Student: The target is an HD domain-containing protein: MSTNEVPRCGVDTVAEIARLFQLNGDSQYGGEDVSQLEHGLQAAWLAEQEEAGSELIAAALLHDIGHLLHHLPDDAPDNGIDDLHEQLAFEWLESRFPPEVLEPVRLHVQAKRYLCTAEDGYWESLSAPSKQSLELQGGPMSDQECEDYRANPHFKASLRLRRWDDLAKIDNLETPPIEHFLDYVQQVVVDCEPQS

The starting nanobody, numbered sequentially, is: QVQLVESGGGLVQPGGSLRLSCAASGFSIEKSIMSWVRQAPGEGFEWVSSIFRGGPRLDGDSAKGRFTTSRDDAKNTLYLQMSNLQPEDTGVYYCATGLFLSEGDDDASWGQGTQVTVSS

Co-folded model of the target and the binder:
Amino acid sequence: MSTNEVPRCGVDTVAEIARLFQLNGDSQYGGEDVSQLEHGLQAAWLAEQEEAGSELIAAALLHDIGHLLHHLPDDAPDNGIDDLHEQLAFEWLESRFPPEVLEPVRLHVQAKRYLCTAEDGYWESLSAPSKQSLELQGGPMSDQECEDYRANPHFKASLRLRRWDDLAKIDNLETPPIEHFLDYVQQVVVDCEPQS
Amino acid sequence: QVQLVESGGGLVQPGGSLRLSCAASGFSIEKSIMSWVRQAPGEGFEWVSSIFRGGPRLDGDSAKGRFTTSRDDAKNTLYLQMSNLQPEDTGVYYCATGLFLSEGDDDASWGQGTQVTVSS
């Protein structure tokens, strides 16, 4: 998918997601003992267990989809490549899903910064690479940033997603297969505007 | 009415074991996410472990390898088997509904807690 193409509407988005996970989902998640597929499935499973609804279950399955959308050689993270992957992921999701899916995904990236300020012990629990990455994102939120973040209509959803993301590295957890969660995705995929 | 009652706490020597119980009424624990949470004196709440619908379990770092959460659906009772207890495990242990890991879930029901004291 090119960043300059008009996003495809009416394409079988569910089949495209299944293919992305099939082709690229076996890569290791962040140095943990789970794959990208397992991580996505576990996050979606946690959302389902909390009865979070189809939008958040879809958001949980898809929150890291940017890691599946590229064919570039693997690199150490740098400013340009990570920003491109993140931008492509948001553009991909925005053209296919409503704000109730996209915005929790977008905001859960900032939720770490919020929790470093709002929750005792959260900063200390981060690994050294995670602390470095968070400083590049702007560090712990200021009081004003926390107020703005709490005022966002998707604030609560983004914190729930952050929590599932943090937990979704469970060794040997058996979840339903991806087809189970794709049913939720189908419920929330947006249609293209009909043409007369 | 949802009600949770913890029991089984007490005084134990370091290295000892305890089995905590949480009797639930007003709902079925089989169809609920249930959690153990603890609070040491003067400290905040620490998540200990959760058990999910269908049986999967997720343990906090302090519980891994030492504590086991289980349930008996016929008795509608949640259990925490604690082994190799240390003084830092001292605190009040609560059971709660839901995945208690953040300030974002206002609907959780809590028991009144049971005291665990680990001291020689």
């Amino acid at each position: 998918m090119s960043t300059n193409e008009v996003p495809r509407c009416g394409v079988d988005t569910v089949a495209e997601i299944a293919r992305l996970f099939q082709l690229n989902g076996d890569s290791q998640y962040g140095g943990e003992d789970v794959s990208q597929l397992e991580h996505g499935l576990q996050a979606a499973w946690l959302a389902e267990q909390e009865e979070a609804g189809s939008e958040l279950i879809a958001a949980a399955l898809l929150h890291d989809i940017g890691h599946l959308l590229h064919h570039l050689p693997d690199d150490a993270p740098d400013n340009g490549i990570d920003d491109l992957h993140e931008q492509l992921a948001f553009e991909w999701l925005e053209s296919r899903f409503p704000p109730e899916v996209l915005e929790p995904v977008r905001l859960h990236v900032q939720a770490k910064r919020y929790l470093c300020t709002a929750e005792d012990g959260y900063w200390e629990s981060l690994s050294a690479p995670s602390k470095q990455s968070l400083e590049l994102q702007g560090g712990p939120m200021s009081d004003q940033e926390c107020e703005d973040y709490r005022a966002n209509p998707h604030f609560k959803a983004s914190l729930r997603l952050r929590r599932w993301d943090d937990l979704a590295k469970i060794d040997n957890l058996e979840t339903p297969p991806i087809e189970h969660f794709l049913d939720y995705v189908q419920q929330v995929v947006v249609d293209c505007e009909p043409q007369s | 009415q949802v009600q949770l009652v913890e029991s089984g706490g007490g005084l134990v020597q370091p290295g000892g074991s305890l089995r905590l119980s949480c009797a639930a009424s007003g709902f079925s624990i089989e169809k609920s996410i249930m959690s153990w949470v603890r609070q040491a004196p003067g400290e905040g709440f620490e998540w200990v472990s959760s058990i999910f619908r269908g049986g999967p379990r997720l343990d906090g770092d302090s519980a891994k390898g030492r504590f086991t959460t289980s349930r008996d659906d016929a008795k509608n009772t949640l259990y925490l088997q604690m082994s190799n207890l240390q003084p830092e495990d001292t605190g009040v242990y609560y059971c709660a509904t839901g995945l208690f890991l953040s300030e974002g879930d206002d609907d959780a029901s809590w028991g009144q807690g049971t005291q665990v004291t680990v001291s020689s």

Tutor: All structures and binding effects here are computed estimates, which only experiments could confirm.

Student: The first trial is R53L, in the binder's CDR2. What does Arg53 touch?

Tutor: It hydrogen-bonds with the target's Gln49 and forms a salt bridge with Glu51, packing against both. The substitution is predicted to be very harmful, and no reliable binding pose emerges. Leucine offers neither a charge nor side-chain hydrogen bonds, which this polar patch probably needs.

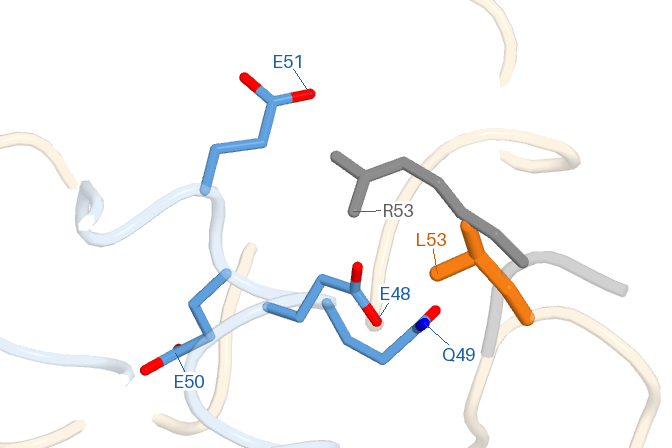
R53L beside target residues Gln49, Glu50 and Glu51, with the old side chain gray, the new one orange and the target blue. Each close-up shows one of several predicted models, with close polar atoms joined by dashes; the discussion ignores those that don't recur across predictions.

Student: What about F52W, next door?

Tutor: Phe52 rests against the target's helical residues Trp45, Leu46 and Gln49. The calculation strongly disfavors tryptophan and cannot place the binder with confidence. The larger double ring may not fit against the helix.

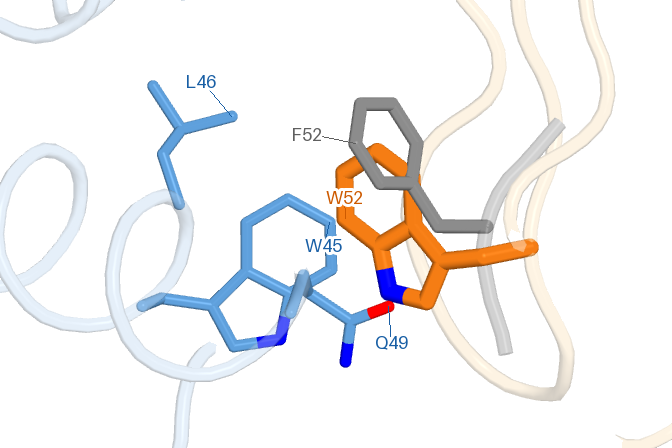
F52W overlaid on the earlier pose, with target residues Trp45, Leu46 and Gln49.

Student: And G54D, in the same loop?

Tutor: Gly54 has no consistent contact with the target. Aspartate is predicted to be helpful, so this design becomes the incumbent, the best so far. Asp54 grazes the target's Trp45 and Gln49, while a hydrogen bond from the binder's Glu103 to target Tyr114 disappears. Polar groups on the two grazed residues could suit a carboxylate, though such light contact explains little.

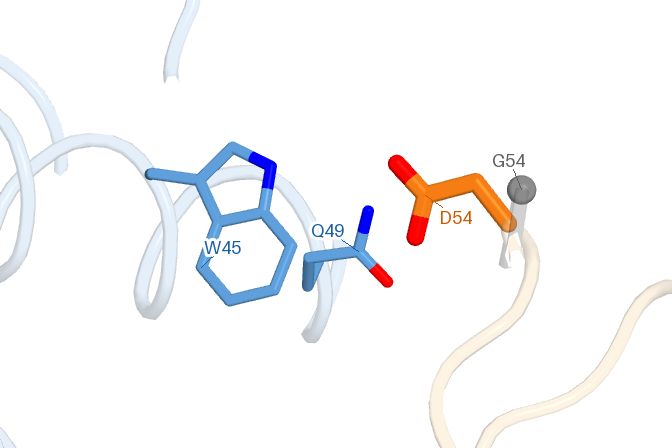
G54D with target residues Trp45 and Gln49.

Student: How does L101P/A108Y fare in CDR3?

Tutor: Leu101 only brushes the target's Arg163 and Leu167, and Ala108 makes no lasting contact. Together the substitutions are strongly disfavored. The binder shifts, Pro101 has no steady partner, and Tyr108 just reaches target Glu50 and Arg160. Proline may distort the loop, but either change could be responsible.

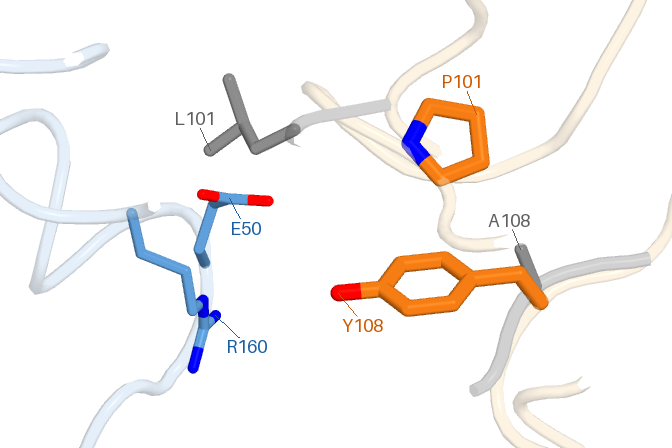
L101P/A108Y near target Glu50 and Arg160, with the old binder overlaid on the new pose.

Student: Back in CDR2, what does L58Y do?

Tutor: Leu58 packs against the target's Leu167 and Ile170. Tyrosine is predicted to do great harm, leaving no dependable pose. A long, rigid ring tipped with a hydroxyl is probably a poor match for this aliphatic patch.

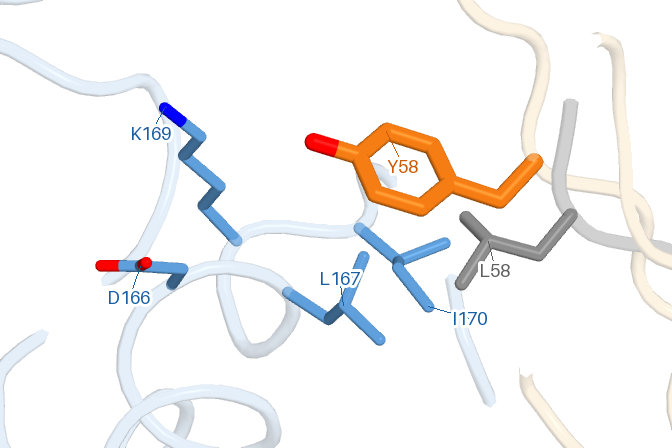
L58Y with target residues Asp166, Leu167, Lys169 and Ile170.

Student: What happens with I33L in CDR1?

Tutor: Ile33 lies against the target's Gln49 and Glu50. The swap is predicted to be harmless but brings no gain, so the incumbent stays. Leucine keeps both contacts, suggesting that either isomer serves. Elsewhere, the binder's Glu103 regains its bond to target Tyr114, while its Asp105 comes near the like-charged target Glu50.

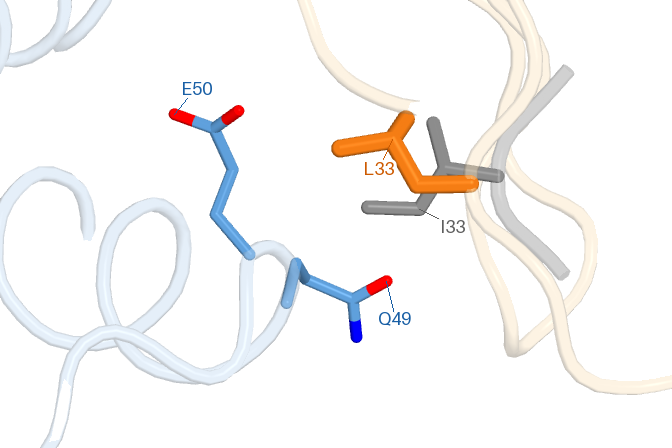
I33L with target residues Gln49 and Glu50.

Student: Next is P56T/E103P, with one substitution in CDR2 and one in CDR3.

Tutor: Pro56 touches the target's Trp45 and Leu173, whereas Glu103 has no steady partner in the incumbent. The calculation is indifferent to the pair, and neither is kept. Thr56 retains only Trp45, Pro103 makes no steady contact, and the binder's Leu58 loses target Leu167. Both changes might be neutral, or they might cancel.

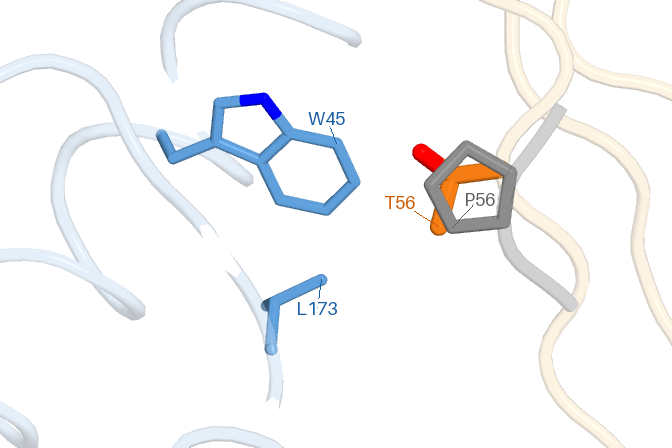
P56T with target residues Trp45 and Leu173.

Student: What does F52L do?

Tutor: It replaces the ring lying on the target's Trp45, Leu46 and Gln49. Leucine is predicted to be harmless, without displacing the incumbent. The pose moves and CDR3 picks up contacts with target Tyr114 and Lys156, yet Leu52 touches the same three residues. An aromatic ring appears unnecessary here.

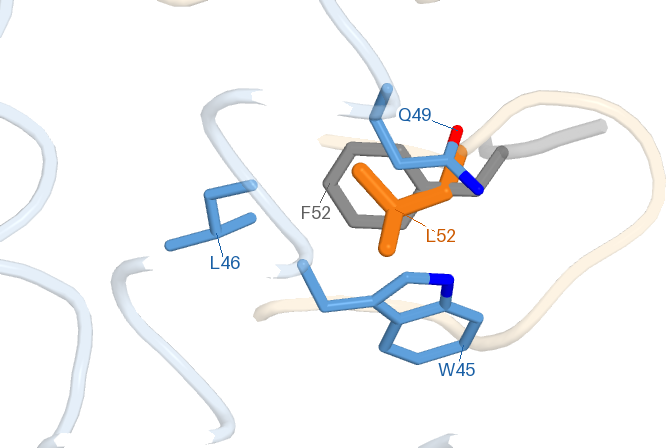
F52L with target residues Trp45, Leu46 and Gln49.

Student: And F52M?

Tutor: Starting again from Phe52 and those three contacts, the calculation favors methionine, which enters the incumbent. Met52 packs on the target's Trp45 and Gln49 but not Leu46, and the binder's Leu58 lets go of target Leu167. Extra contact therefore cannot explain the gain. Perhaps a flexible, unbranched chain settles against the helix more easily than the others.

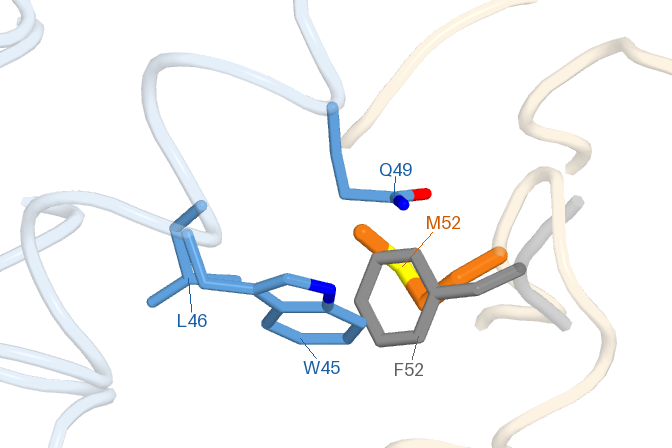
F52M with target residues Trp45, Leu46 and Gln49.

Student: What comes of L58I/F100R?

Tutor: Leu58 now rests on the target's Ile170 alone, and Phe100 in CDR3 has no stable contact. The pair is predicted to be helpful, and both are carried forward. In a shifted pose, Ile58 spans target Trp45 and Ile170, while Arg100 packs on target Glu50, albeit near the like-charged Arg160.

The binder's Ile33 and Leu99 release Glu50, but the backbone at its Leu101 and Ser102 now hydrogen-bonds to that residue, and Ser102 also bonds to Arg160. This network may account for the gain, though neither substitution can be credited alone.

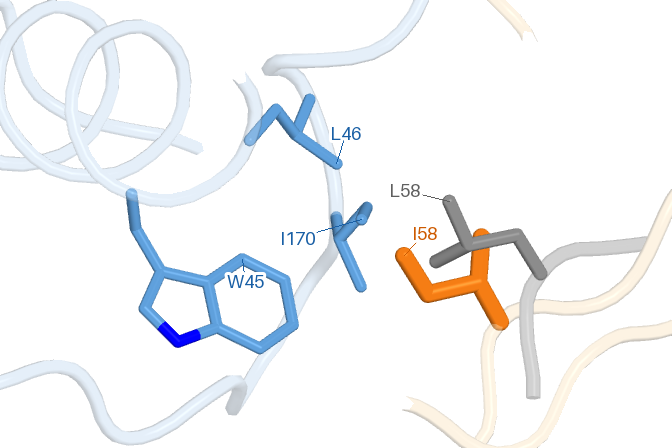
L58I with target residues Trp45, Leu46 and Ile170.

Student: How about L101P/G104I?

Tutor: Leu101 has that backbone bond to the target's Glu50 and packs on Leu167, while Gly104 has no regular partner. This combination is disfavored and dropped. Pro101 only skims those two residues and Ile104 finds no lasting contact. The binder's Ser102 loses its bonds to Glu50 and Arg160, although Arg100 gains a salt bridge with Glu50. Proline lacks a backbone NH and may unravel the network, but Ile104 could contribute too.

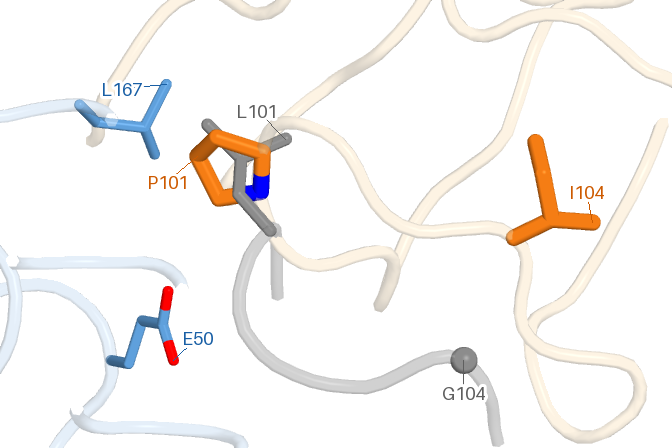
L101P/G104I with target residues Glu50 and Leu167.

Student: What about R100P?

Tutor: Arg100 lies against the target's Glu50, close to Arg160. The prediction is that proline is harmful. The binder shifts, Pro100 has no steady contact, and the backbone bonds from binder residues 101 and 102 to Glu50 vanish. Ile58 also leaves target Trp45. Proline's ring probably restricts the loop shape that those bonds need.

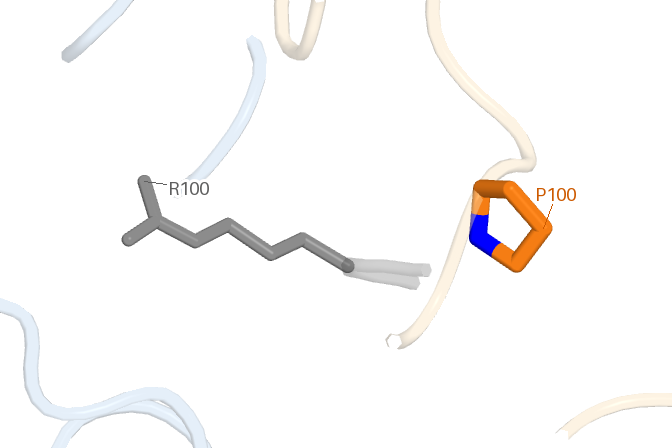
R100P with the old binder overlaid on the new pose and no target residue near enough to draw.

Student: What does S102T change?

Tutor: Ser102 hydrogen-bonds to the target's Glu50 and Arg160, and packs against Arg160 and Trp164. The calculation disfavors threonine heavily. Thr102 touches target Arg163 instead, and the binder's Glu103 moves its salt bridge from Arg160 to Arg163, nearing the like-charged target Glu119. The hydroxyl remains, so the likely problem is that the site has no room for an added methyl group.

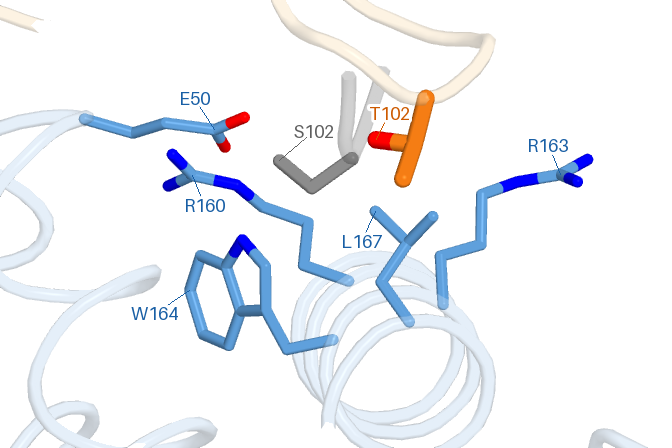
S102T with target residues Glu50, Arg160, Arg163, Trp164 and Leu167.

Student: R100E reverses a charge. What follows?

Tutor: Arg100 sits between the target's acidic Glu50 and basic Arg160. The reversal is predicted to be harmless, with no advantage, so arginine stays. Glu100 still packs on Glu50 and forms a salt bridge with Arg160, but now has Glu50 as a like-charged neighbor. Either charge meets one attraction and one repulsion, which may explain the tie.

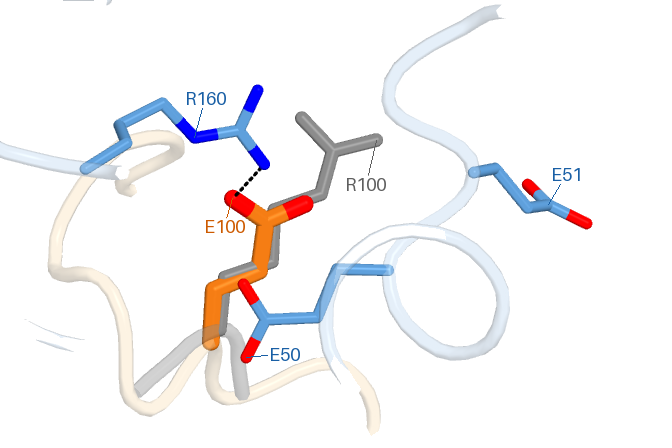
R100E with target residues Glu50, Glu51 and Arg160.

Student: And P56T by itself?

Tutor: Pro56 still contacts the target's Trp45 and Leu173. Here threonine is favored and joins the incumbent. Thr56 keeps only Trp45, but the binder's Asp54 gains packing and a backbone hydrogen bond with target Gln49, and Ile33 trades Gln49 for Glu50. Removing proline may let CDR2 settle closer. The earlier neutral trial included E103P and lacked three later substitutions, so context could matter.

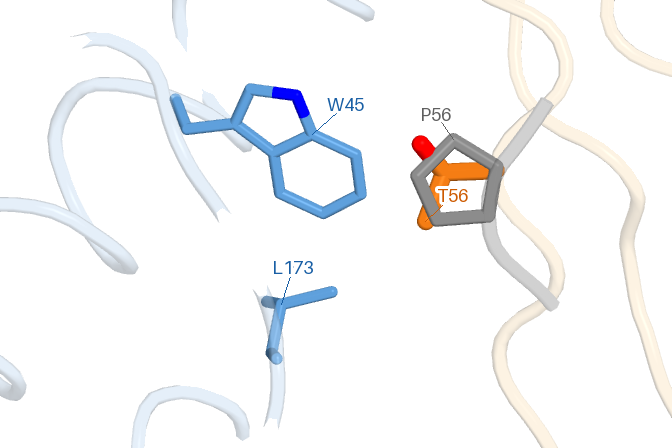
P56T with target residues Trp45 and Leu173.

Student: What is the outcome of T56D/S102L?

Tutor: Thr56 rests on the target's Trp45, and Ser102 bonds to Glu50 and Arg160 beside Trp164. The pair is predicted to be very harmful and is discarded. Asp56 still touches Trp45, but the pose shifts and Leu102 lies against target Glu119 and Arg163. The binder's Asp54 also loses its packing on Trp45 and Gln49. Given the threonine result, bulk at 102 is a plausible cause, although Asp56 may share the blame.

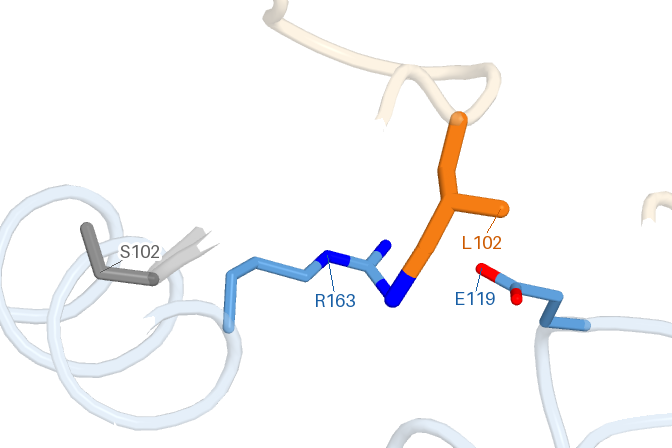
S102L near target Glu119 and Arg163, with the old binder overlaid on the new pose.

Student: Which design is best overall?

Tutor: The one carrying F52M/G54D/P56T/L58I/F100R, which the calculation favors greatly over the start and models with a confident interface. Its sequence is: QVQLVESGGGLVQPGGSLRLSCAASGFSIEKSIMSWVRQAPGEGFEWVSSIMRDGTRIDGDSAKGRFTTSRDDAKNTLYLQMSNLQPEDTGVYYCATGLRLSEGDDDASWGQGTQVTVSS

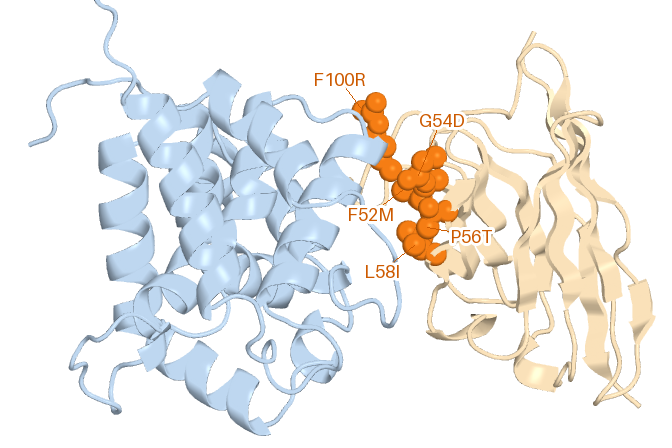
The final complex, with the target pale blue, the binder pale orange and side chains that differ from the start as orange spheres.

Student: So what does this target want from a binder?

Tutor: The predictions favor a CDR2 fitted around the target's Trp45 and Gln49. That means flexible methionine at binder position 52, arginine at 53 pairing with target Glu51, and aspartate at 54, which ends up hydrogen-bonding to both Trp45 and Gln49. Threonine suits 56, and a compact aliphatic residue at 58 reaches target Ile170.

In CDR3, they favor a backbone able to bond to the target's Glu50, with leucine at 101 against target Leu167 and a small serine at 102 bridging Glu50 and Arg160. The binder's Glu103 also pairs with Arg160, and either charge is tolerated at 100.

They argue against tryptophan at 52, leucine at 53, tyrosine at 58, proline at 100 and anything bulkier than serine at 102. Proline at 101 is suspect too, though it appears only alongside other substitutions.